The target is a four-helix bundle copper-binding protein from Bdellovibrio, and the sequence used here may be one domain of it. The site is a largely acidic stretch of helical surface together with a short adjoining loop. The binder is a nanobody, numbered sequentially along its chain rather than by an antibody scheme. All structures, and all gains, losses and ties described here, are computed rather than measured.

Target sequence: MAENYSQSSLNGQHEHETSAMQQCIDNCTECSHLCLQLVPHCLDMGGEHASSEHISILQICSLICETSAKLMTLDSEFHHDLCRLCAEVCKACATDCERLAQGDEMMIDCVEVCRRCAESCERMSAH

Starting nanobody: EVQLVESGGGLVQAGGSLRLSCVASGITISSRRLAWYRQPPGNERDWVATIGDDVILYADSVKGRFTVSRDNAKNTLYLQMNSLEPEDTATYYCWDYENKIWGQGTLVTVSS

The predicted pose of the binder on its target:
């Protein structure tokens, strides 16, 4: 149902929706930074951590999250479609990091951050 | 001073269950990243599970059988171990990622 913009009593709902977008921007920014940091970390670990498939998903996730954060900051109508893709990429990245983590702190960070980012991107893609 | 004290280990038959406790002092465990590790006889410590703010992660060898949880009121981390197998025999340690502190461990022996 459409909200009546003239009613100030709806500030809580509007403020909550604005807060959700800012949270998504912050999550994407953090996710982008962490995935990029994880590249040299995983290359140093070697083996499957240094595989082209794993390194590629980290780089792709970093790029998509950075772009998503920028589109949301610009209030671009295109952010809905990009956030949908971003959520998918973050889920794939989190799953890959979970498989390889084995207690590694940075990789566990990545799982947590990517899951939070995916959840918030899903919300932004629906609205 | 930060301390982690494990308890609840013992001898159990294969297929059985056991719950380990890790009581923390000097820190508050809510939302804190903590882990269970285990050291089989004659082997290095292996990661078992991690509980953090938003995620709980398990090693493949224990998924579906082990559950990590915490009780904030008792400042205690738990490891519920079901469907135990002889290869689960180990000394179990809890680990605090922030302070890099181990507990002293509790021995679990699973007999066939």
């Amino acid at each position: 149902m459409a909200e009546n913009y003239s009613q100030s009593s709806l500030n809580g709902q509007h403020e909550h929706e604005t807060s959700a977008m800012q949270q998504c921007i912050d999550n994407c920014t953090e996710c982008s930074h962490l995935c990029l940091q994880l590249v040299p970390h995983c290359l140093d670990m070697g083996g499957e951590h240094a595989s082209s498939e794993h390194i590629s998903i980290l780089q792709i996730c970093s790029l998509i999250c950075e772009t998503s954060a920028k589109l949301m900051t610009l209030d671009s109508e295109f952010h809905h479609d990009l956030c949908r893709l971003c959520a998918e990429v973050c889920k794939a990245c989190a799953t890959d990091c979970e498989r390889l983590a084995q207690g590694d702190e940075m990789m566990i960070d990545c799982v947590e951050v990517c899951r939070r980012c995916a959840e918030s991107c899903e919300r932004m893609s629906a609205h | 001073e930060v301390q982690l004290v494990e308890s609840g280990g013992g001898l159990v038959q294969a297929g059985g269950s056991l719950r380990l406790s890790c009581v923390a002092s000097g820190i508050t465990i809510s939302s804190r990243r903590l882990a269970w590790y285990r050291q089989p006889p004659g082997n290095e410590r292996d990661w078992v599970a991690t509980i953090g703010d938003d995620v709980i992660l398990y090693a493949d060898s224990v998924k579906g059988r082990f559950t990590v949880s915490r009780d904030n009121a008792k400042n205690t981390l738990y490891l519920q171990m079901n469907s135990l197998e002889p290869e689960d025999t180990a000394t179990y340690y809890c680990w605090d990622y922030e302070n890099k502190i181990w507990g002293q461990g509790t021995l679990v022996t699973v007999s066939s």

On the target, the loop runs through Gln102, Gly103 and Asp104. The helices supply acidic Glu98, Glu105, Asp109 and Glu112, nonpolar Ala101, Ile108 and Val111, and basic Arg115 and Arg116.

At the start, the binder's Arg33 in CDR1 forms salt bridges with the target's Glu105, Asp109 and Glu112. In CDR2, Asp54 pairs with the target's Arg116, while Thr50, Val55 and Leu57 rest on the helical surface. Framework Trp47 and CDR3 Tyr97 meet the target loop, and CDR3 Lys100 pairs with the target's Glu105. Substitutions always refer to the binder.

## Step 1: positions 52 and 97

Gly52Ser in CDR2 and Tyr97Phe in CDR3 together are predicted to weaken binding greatly. Beforehand, Gly52 grazes the target's Glu112, and Tyr97 hydrogen-bonds to the backbone of Gly103 while lying against Glu105 and Ile108. The variant cannot be placed reliably on the target. Phenylalanine lacks tyrosine's hydroxyl, and serine adds a side chain where there may be little room, but the two effects cannot be separated.

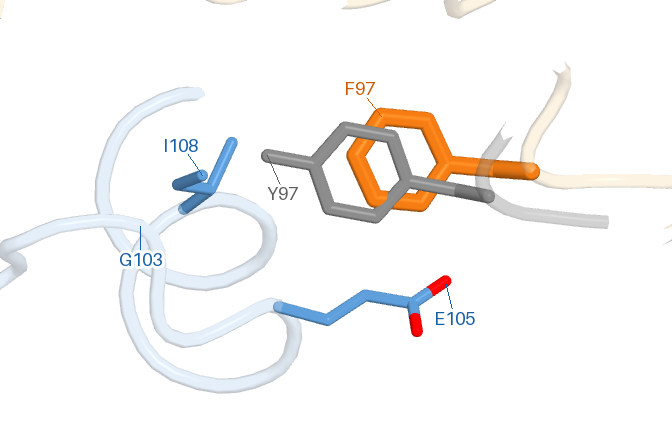
Tyr97Phe beside the target's Gly103, Glu105 and Ile108, with the old side chain in gray, the new one in orange and target residues in blue. Only one of the repeated predictions is pictured each time, with dashes for its possible hydrogen bonds; the text follows the consensus of the predictions, so the two can differ.

## Step 2: position 55

With Val55Lys in CDR2, the nanobody is far less likely to bind, by the model. Valine sits against the target's Glu112, so a lysine might seem a natural partner, yet no dependable binding mode emerges. A long, charged chain may be a poor replacement for a compact nonpolar one so near the target's Ile108, Val111 and Arg115.

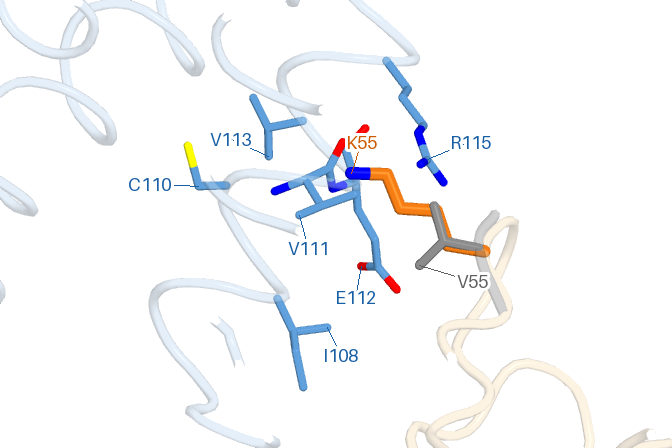
Val55Lys laid onto the earlier design's pose, near the target's Ile108, Val111, Glu112 and Arg115.

## Step 3: positions 31 and 54

Ser31Gly in CDR1 with Asp54Glu in CDR2 ranks better, and this becomes the running best. Position 31 has no lasting contact with the target in either form. Glu54 keeps the salt bridge to the target's Arg116, though it no longer nestles against that residue as aspartate did. The extra methylene may let the charges pair more comfortably, but neither substitution is tested alone.

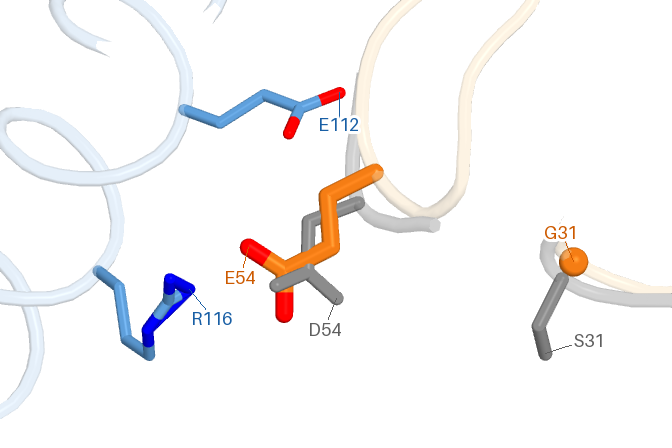
Asp54Glu and Ser31Gly, shown with the target's Glu112 and Arg116.

## Step 4: position 53

Asp53Glu in CDR2 leaves predicted binding about the same. Both acids only brush the target's Glu112, so the longer chain appears to find nothing new. The running best keeps Asp53.

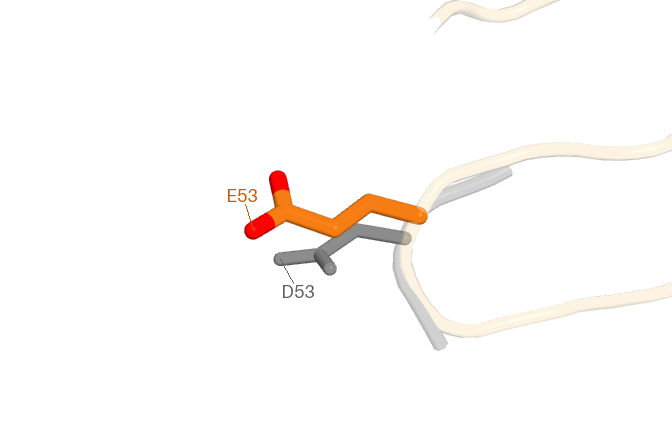
Asp53Glu, with no target residue close enough to be drawn.

## Step 5: position 97

Tyr97Asn ranks worse and is dropped. Tyrosine hydrogen-bonds to the target's Gly103 backbone and leans on Glu105, whereas asparagine hardly reaches Glu105. Elsewhere, the binder's Arg33 settles against Asp109, and its Asp53 and Glu54 gain contacts with Glu112, including a backbone hydrogen bond from Asp53. However, Glu54 loses its bridge to Arg116. A small polar residue probably covers too little of this patch.

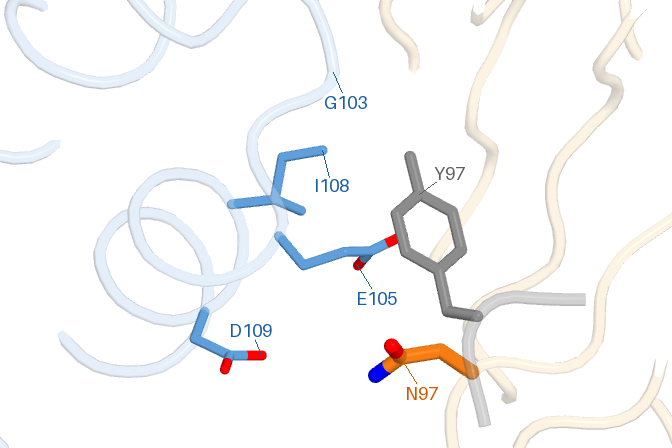
Tyr97Asn with the target's Gly103, Glu105, Ile108 and Asp109.

## Step 6: positions 52, 55 and 97

Combining Gly52Asn, Val55Glu and Tyr97Arg is predicted to weaken binding sharply. The model finds no trustworthy arrangement, so the new contacts are unknown. Two substitutions add bulk or negative charge near the target's acidic Glu112, and the third replaces the ring beside Gly103 and Glu105 with a flexible cation. Any of them could be responsible, and none is kept.

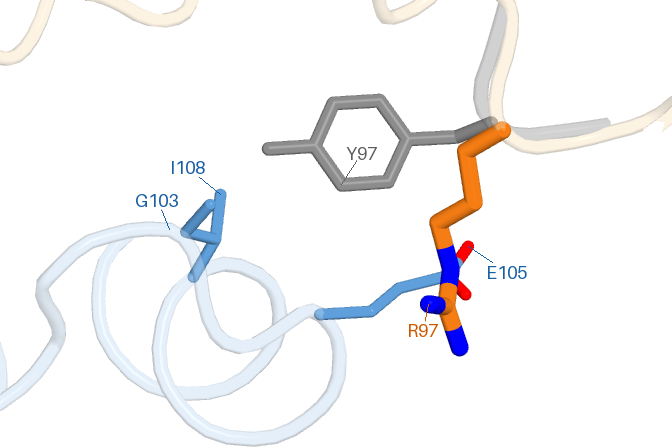
Tyr97Arg laid onto the earlier design's pose, near the target's Gly103, Glu105 and Ile108.

## Step 7: position 55

By the model, Val55Phe makes binding less likely. The ring keeps valine's contact with the target's Glu112 and also reaches Ile108, but the binder's Glu54 loses its salt bridge to Arg116. The bulkier side chain may nudge CDR2 out of its preferred position. Val55 stays.

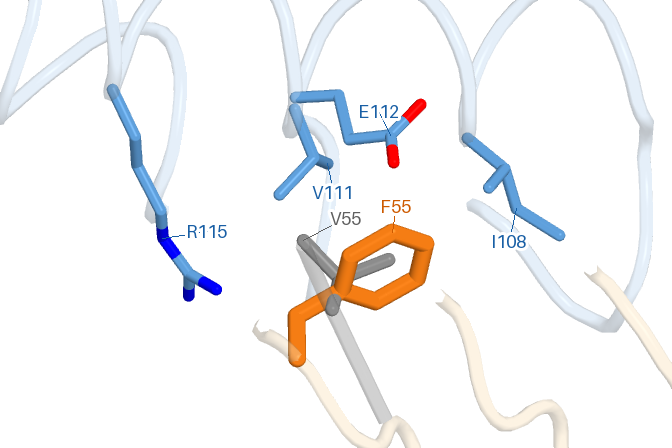
Val55Phe among the target's Ile108, Val111, Glu112 and Arg115.

## Step 8: positions 55, 98 and 100

Val55Ile, with Glu98Asp and Lys100Arg in CDR3, ranks about level with the running best. Ile55 extends valine's contact with the target's Glu112 to Ile108 and Val111. Arg100 forms a salt bridge with Glu105, which Lys100 only skims in the running best, and the binder's residue 98 makes no stable contact as either acid. Against this, the binder's Arg33 loses its bridge to Glu105, and Glu54 its bridge to Arg116. Gains and losses may cancel, and the set is not adopted.

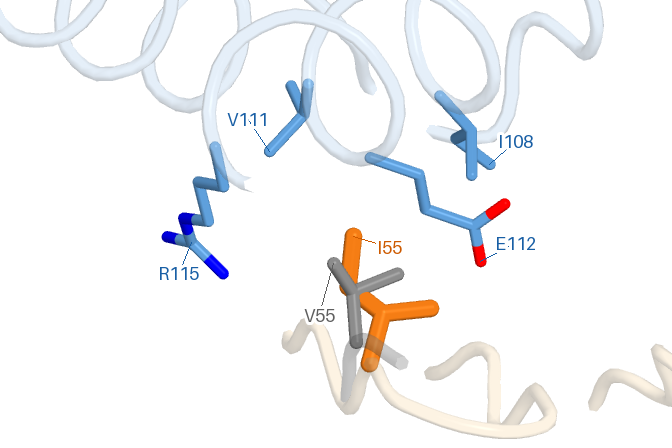
Val55Ile among the target's Ile108, Val111, Glu112 and Arg115.

## Step 9: position 33

Arg33Lys in CDR1 is predicted to strengthen binding and is carried forward. Arginine bridges the target's Glu105, Asp109 and Glu112 and touches Ile108. Lysine keeps the bridges to Glu105 and Asp109 and lies along Glu105, giving up the rest. Meanwhile, the binder's Glu54 moves against Glu112 and gains a backbone hydrogen bond to it, although this brings like charges close. The slimmer cation may let CDR2 seat more snugly while still answering the acidic surface.

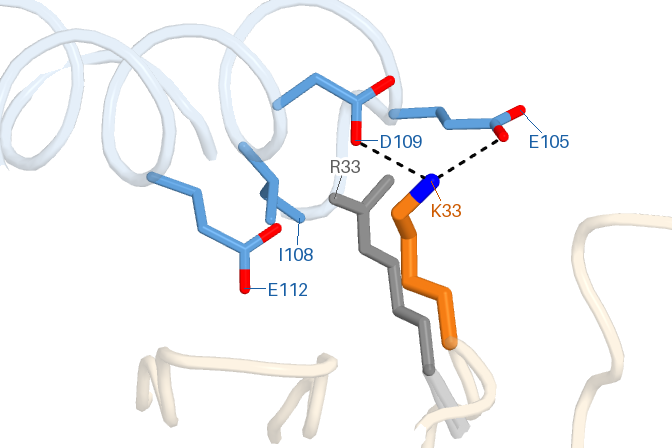
Arg33Lys facing the target's Glu105, Ile108, Asp109 and Glu112.

## Step 10: position 97

Tyr97Leu makes no clear difference to the ranking. Leucine cannot make tyrosine's side-chain hydrogen bond to the target's Gly103, but it fits against Gly103, Asp104 and Glu105, and the binder's framework Tyr37 now bonds to the Gly103 backbone instead.

The binder's Lys33 gains close contact with Ile108 and Asp109 but loses its bridge to Glu105. Its Trp47 leaves Gly103, and the like-charge approach between Glu54 and the target's Glu112 eases. The exchange looks even, suggesting that tyrosine's hydrogen bond is replaceable. The running best retains Tyr97.

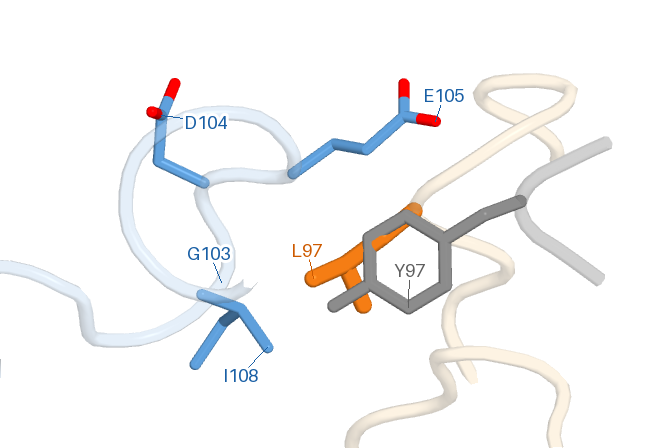
Tyr97Leu beside the target's Gly103, Asp104, Glu105 and Ile108.

## Step 11: positions 31, 97 and 98

Gly31Ser, Tyr97Leu and Glu98Lys together make the nanobody more likely to bind, by the model, and give the new running best. The restored Ser31 still has no regular target contact. Leu97 rests on the target's Gly103, Glu105 and Ile108, while the binder's Tyr37 moves against Gly103 and takes over the hydrogen bond to its backbone. Lys98 lies against Glu105, where the former glutamate made no steady contact. The binder's Lys33 trades Glu105 for Ile108, and Trp47 again leaves Gly103.

Because Tyr97Leu alone is neutral, the gain seems to need at least one of the other substitutions. Replacing an acid with a base beside the target's Glu105 is a plausible cause, though it is not isolated.

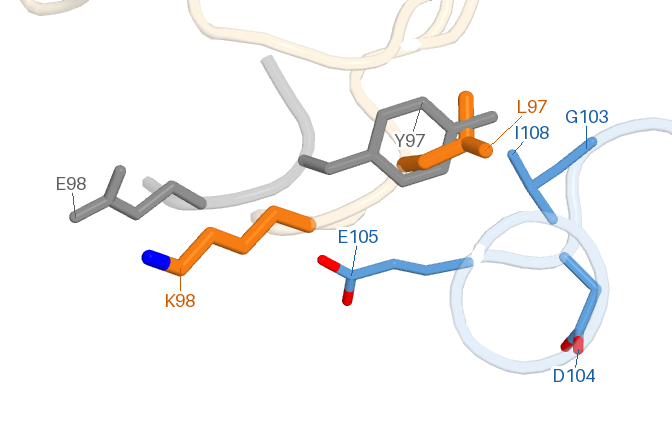
Tyr97Leu and Glu98Lys with the target's Gly103, Asp104, Glu105 and Ile108.

## Step 12: position 50

Thr50Gly in CDR2 ranks far worse. In the running best, threonine hydrogen-bonds to the backbone of the target's Gln102 and presses on Ile108. Glycine has no side chain for either job, and the variant has no convincing placement. Threonine's combination of hydroxyl and methyl groups probably suits this junction between loop and helix.

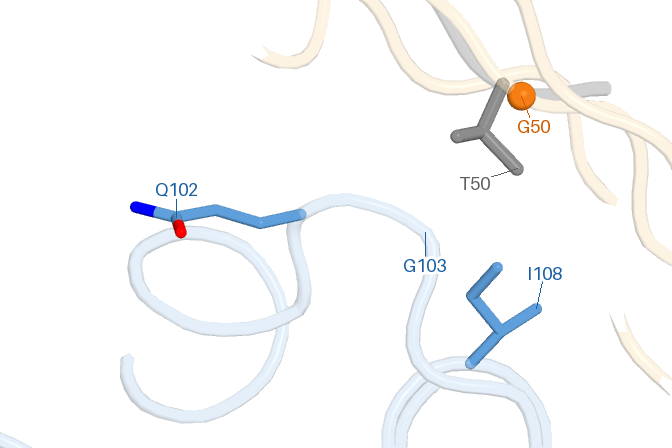
Thr50Gly near the target's Gln102, Gly103 and Ile108.

## Step 13: positions 53, 54 and 55

A large weakening of binding is predicted for Asp53Arg, Glu54Arg and Val55Asp together. All three original residues make backbone hydrogen bonds with the target's Glu112. Glu54 also bridges to Arg116, and Val55 lies against Glu112 and Arg115. The variant's position on the target is uncertain. Arg53 would remove a like-charge clash with Glu112, but Arg54 would face the positive Arg116, and Asp55 would put an acid against Glu112. Those costs may dominate, and the running best stands.

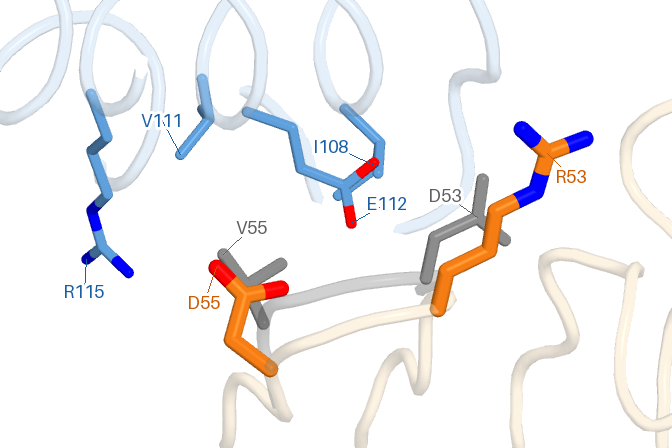
Val55Asp and Asp53Arg laid onto the earlier design's pose, near the target's Ile108, Val111, Glu112 and Arg115.

## Step 14: positions 50 and 55

The pair Thr50Arg and Val55Leu is much less likely to bind, by the model, and yields no reliable complex. Arginine may be too large for threonine's place between the target's Gln102 and Ile108. Leucine stays nonpolar but branches differently from valine, which could alter the fit against Glu112 and Arg115. Their separate effects are unknown, and both are set aside.

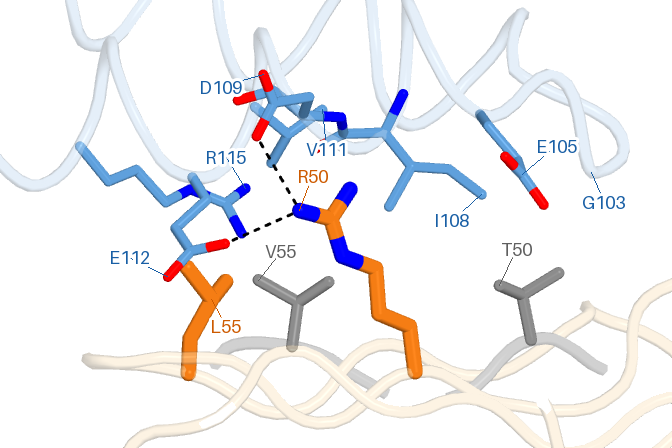
Val55Leu and Thr50Arg, with target residues including Gly103, Ile108, Glu112 and Arg115.

## Step 15: positions 50, 52 and 54

With Thr50Val, Gly52Arg and Glu54Asn, the design ranks far below the running best. Its binding mode is unresolved, so any explanation rests on the old contacts. Valine mimics threonine's shape but has no hydroxyl for the target's Gln102. Arginine adds bulk where glycine just clears Ile108 and Glu112, and neutral asparagine cannot form a salt bridge with Arg116.

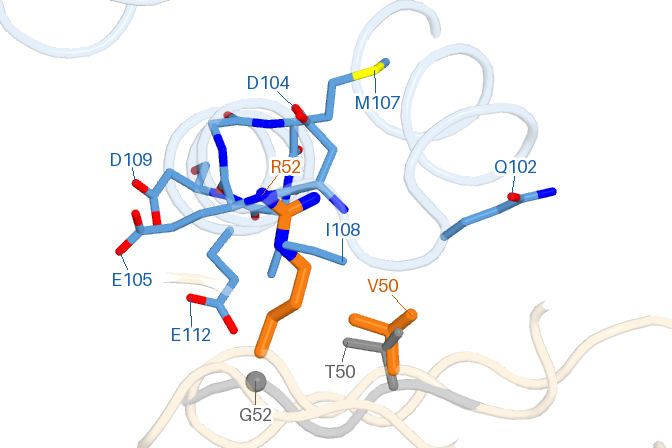
Gly52Arg and Thr50Val laid onto the earlier design's pose, near target residues including Gln102, Ile108, Asp109 and Glu112.

## Step 16: positions 53, 54 and 97

Asp53Tyr, Glu54Lys and Leu97Ile are together predicted to weaken binding substantially. The backbone hydrogen bonds from positions 53 and 54 to the target's Glu112 survive, and Tyr53 removes a like-charge clash. However, Lys54 loses both the bridge to Arg116 and the close fit against Glu112, while Ile97 holds Gly103 and Glu105 but misses Ile108.

The binder's Tyr37 loosens from Gly103, Trp95 loses its hydrogen bond to that residue, and Lys98 leaves Glu105, although Lys33 regains its bridge there. The charge reversal at 54 is a reasonable suspect, but the losses span both ends of the interface.

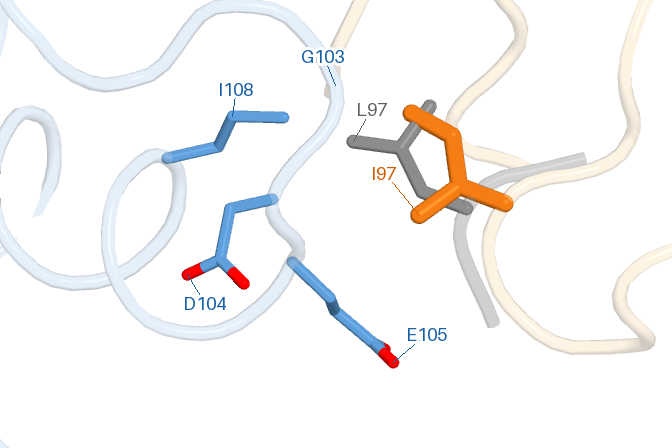
Leu97Ile beside the target's Gly103, Asp104, Glu105 and Ile108.

## The overall best design

The design from step 11 is the best overall. It carries Arg33Lys, Asp54Glu, Tyr97Leu and Glu98Lys, ranks far better than the start, and has a confidently predicted interface.

Final nanobody: EVQLVESGGGLVQAGGSLRLSCVASGITISSRKLAWYRQPPGNERDWVATIGDEVILYADSVKGRFTVSRDNAKNTLYLQMNSLEPEDTATYYCWDLKNKIWGQGTLVTVSS

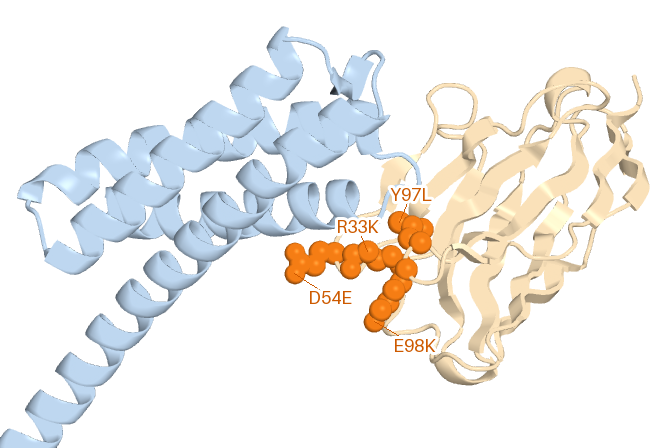
The whole final complex, with the target in pale blue, the binder in pale orange and side chains that differ from the start as orange spheres.

## What this target wants

Along the acidic helix, the predictions favor well-placed positive charge. Lysine is preferred to arginine at binder position 33, where it pairs with the target's Asp109 and touches Ile108. Lys98 beside the target's Glu105 belongs to a favorable combination. Near the target's Arg116 the preference reverses, and an acid at binder position 54 is favored.

In CDR2, the predictions favor a compact surface, with the backbone of residues 53 to 55 hydrogen-bonding to the target's Glu112. Thr50 links the target's Gln102 and Ile108. Position 55 suits a small branched nonpolar residue, either valine or possibly isoleucine. Gly52 is best retained, although its replacements appear only in combinations.

At the target loop, the model favors a sizeable, largely nonpolar residue at binder position 97, either leucine or tyrosine. With leucine there, the binder's Tyr37 and Trp95 hydrogen-bond to the target's Gly103 backbone. The binder's Trp47 rests on the target's Gln102, and its Leu57 on the target's Glu98.

The predictions argue against glycine at 50, charge or an aromatic ring at 55, and asparagine at 97. On the weaker evidence of combined substitutions, they also disfavor other replacements of Thr50, any side chain at 52 and loss of the acid at 54.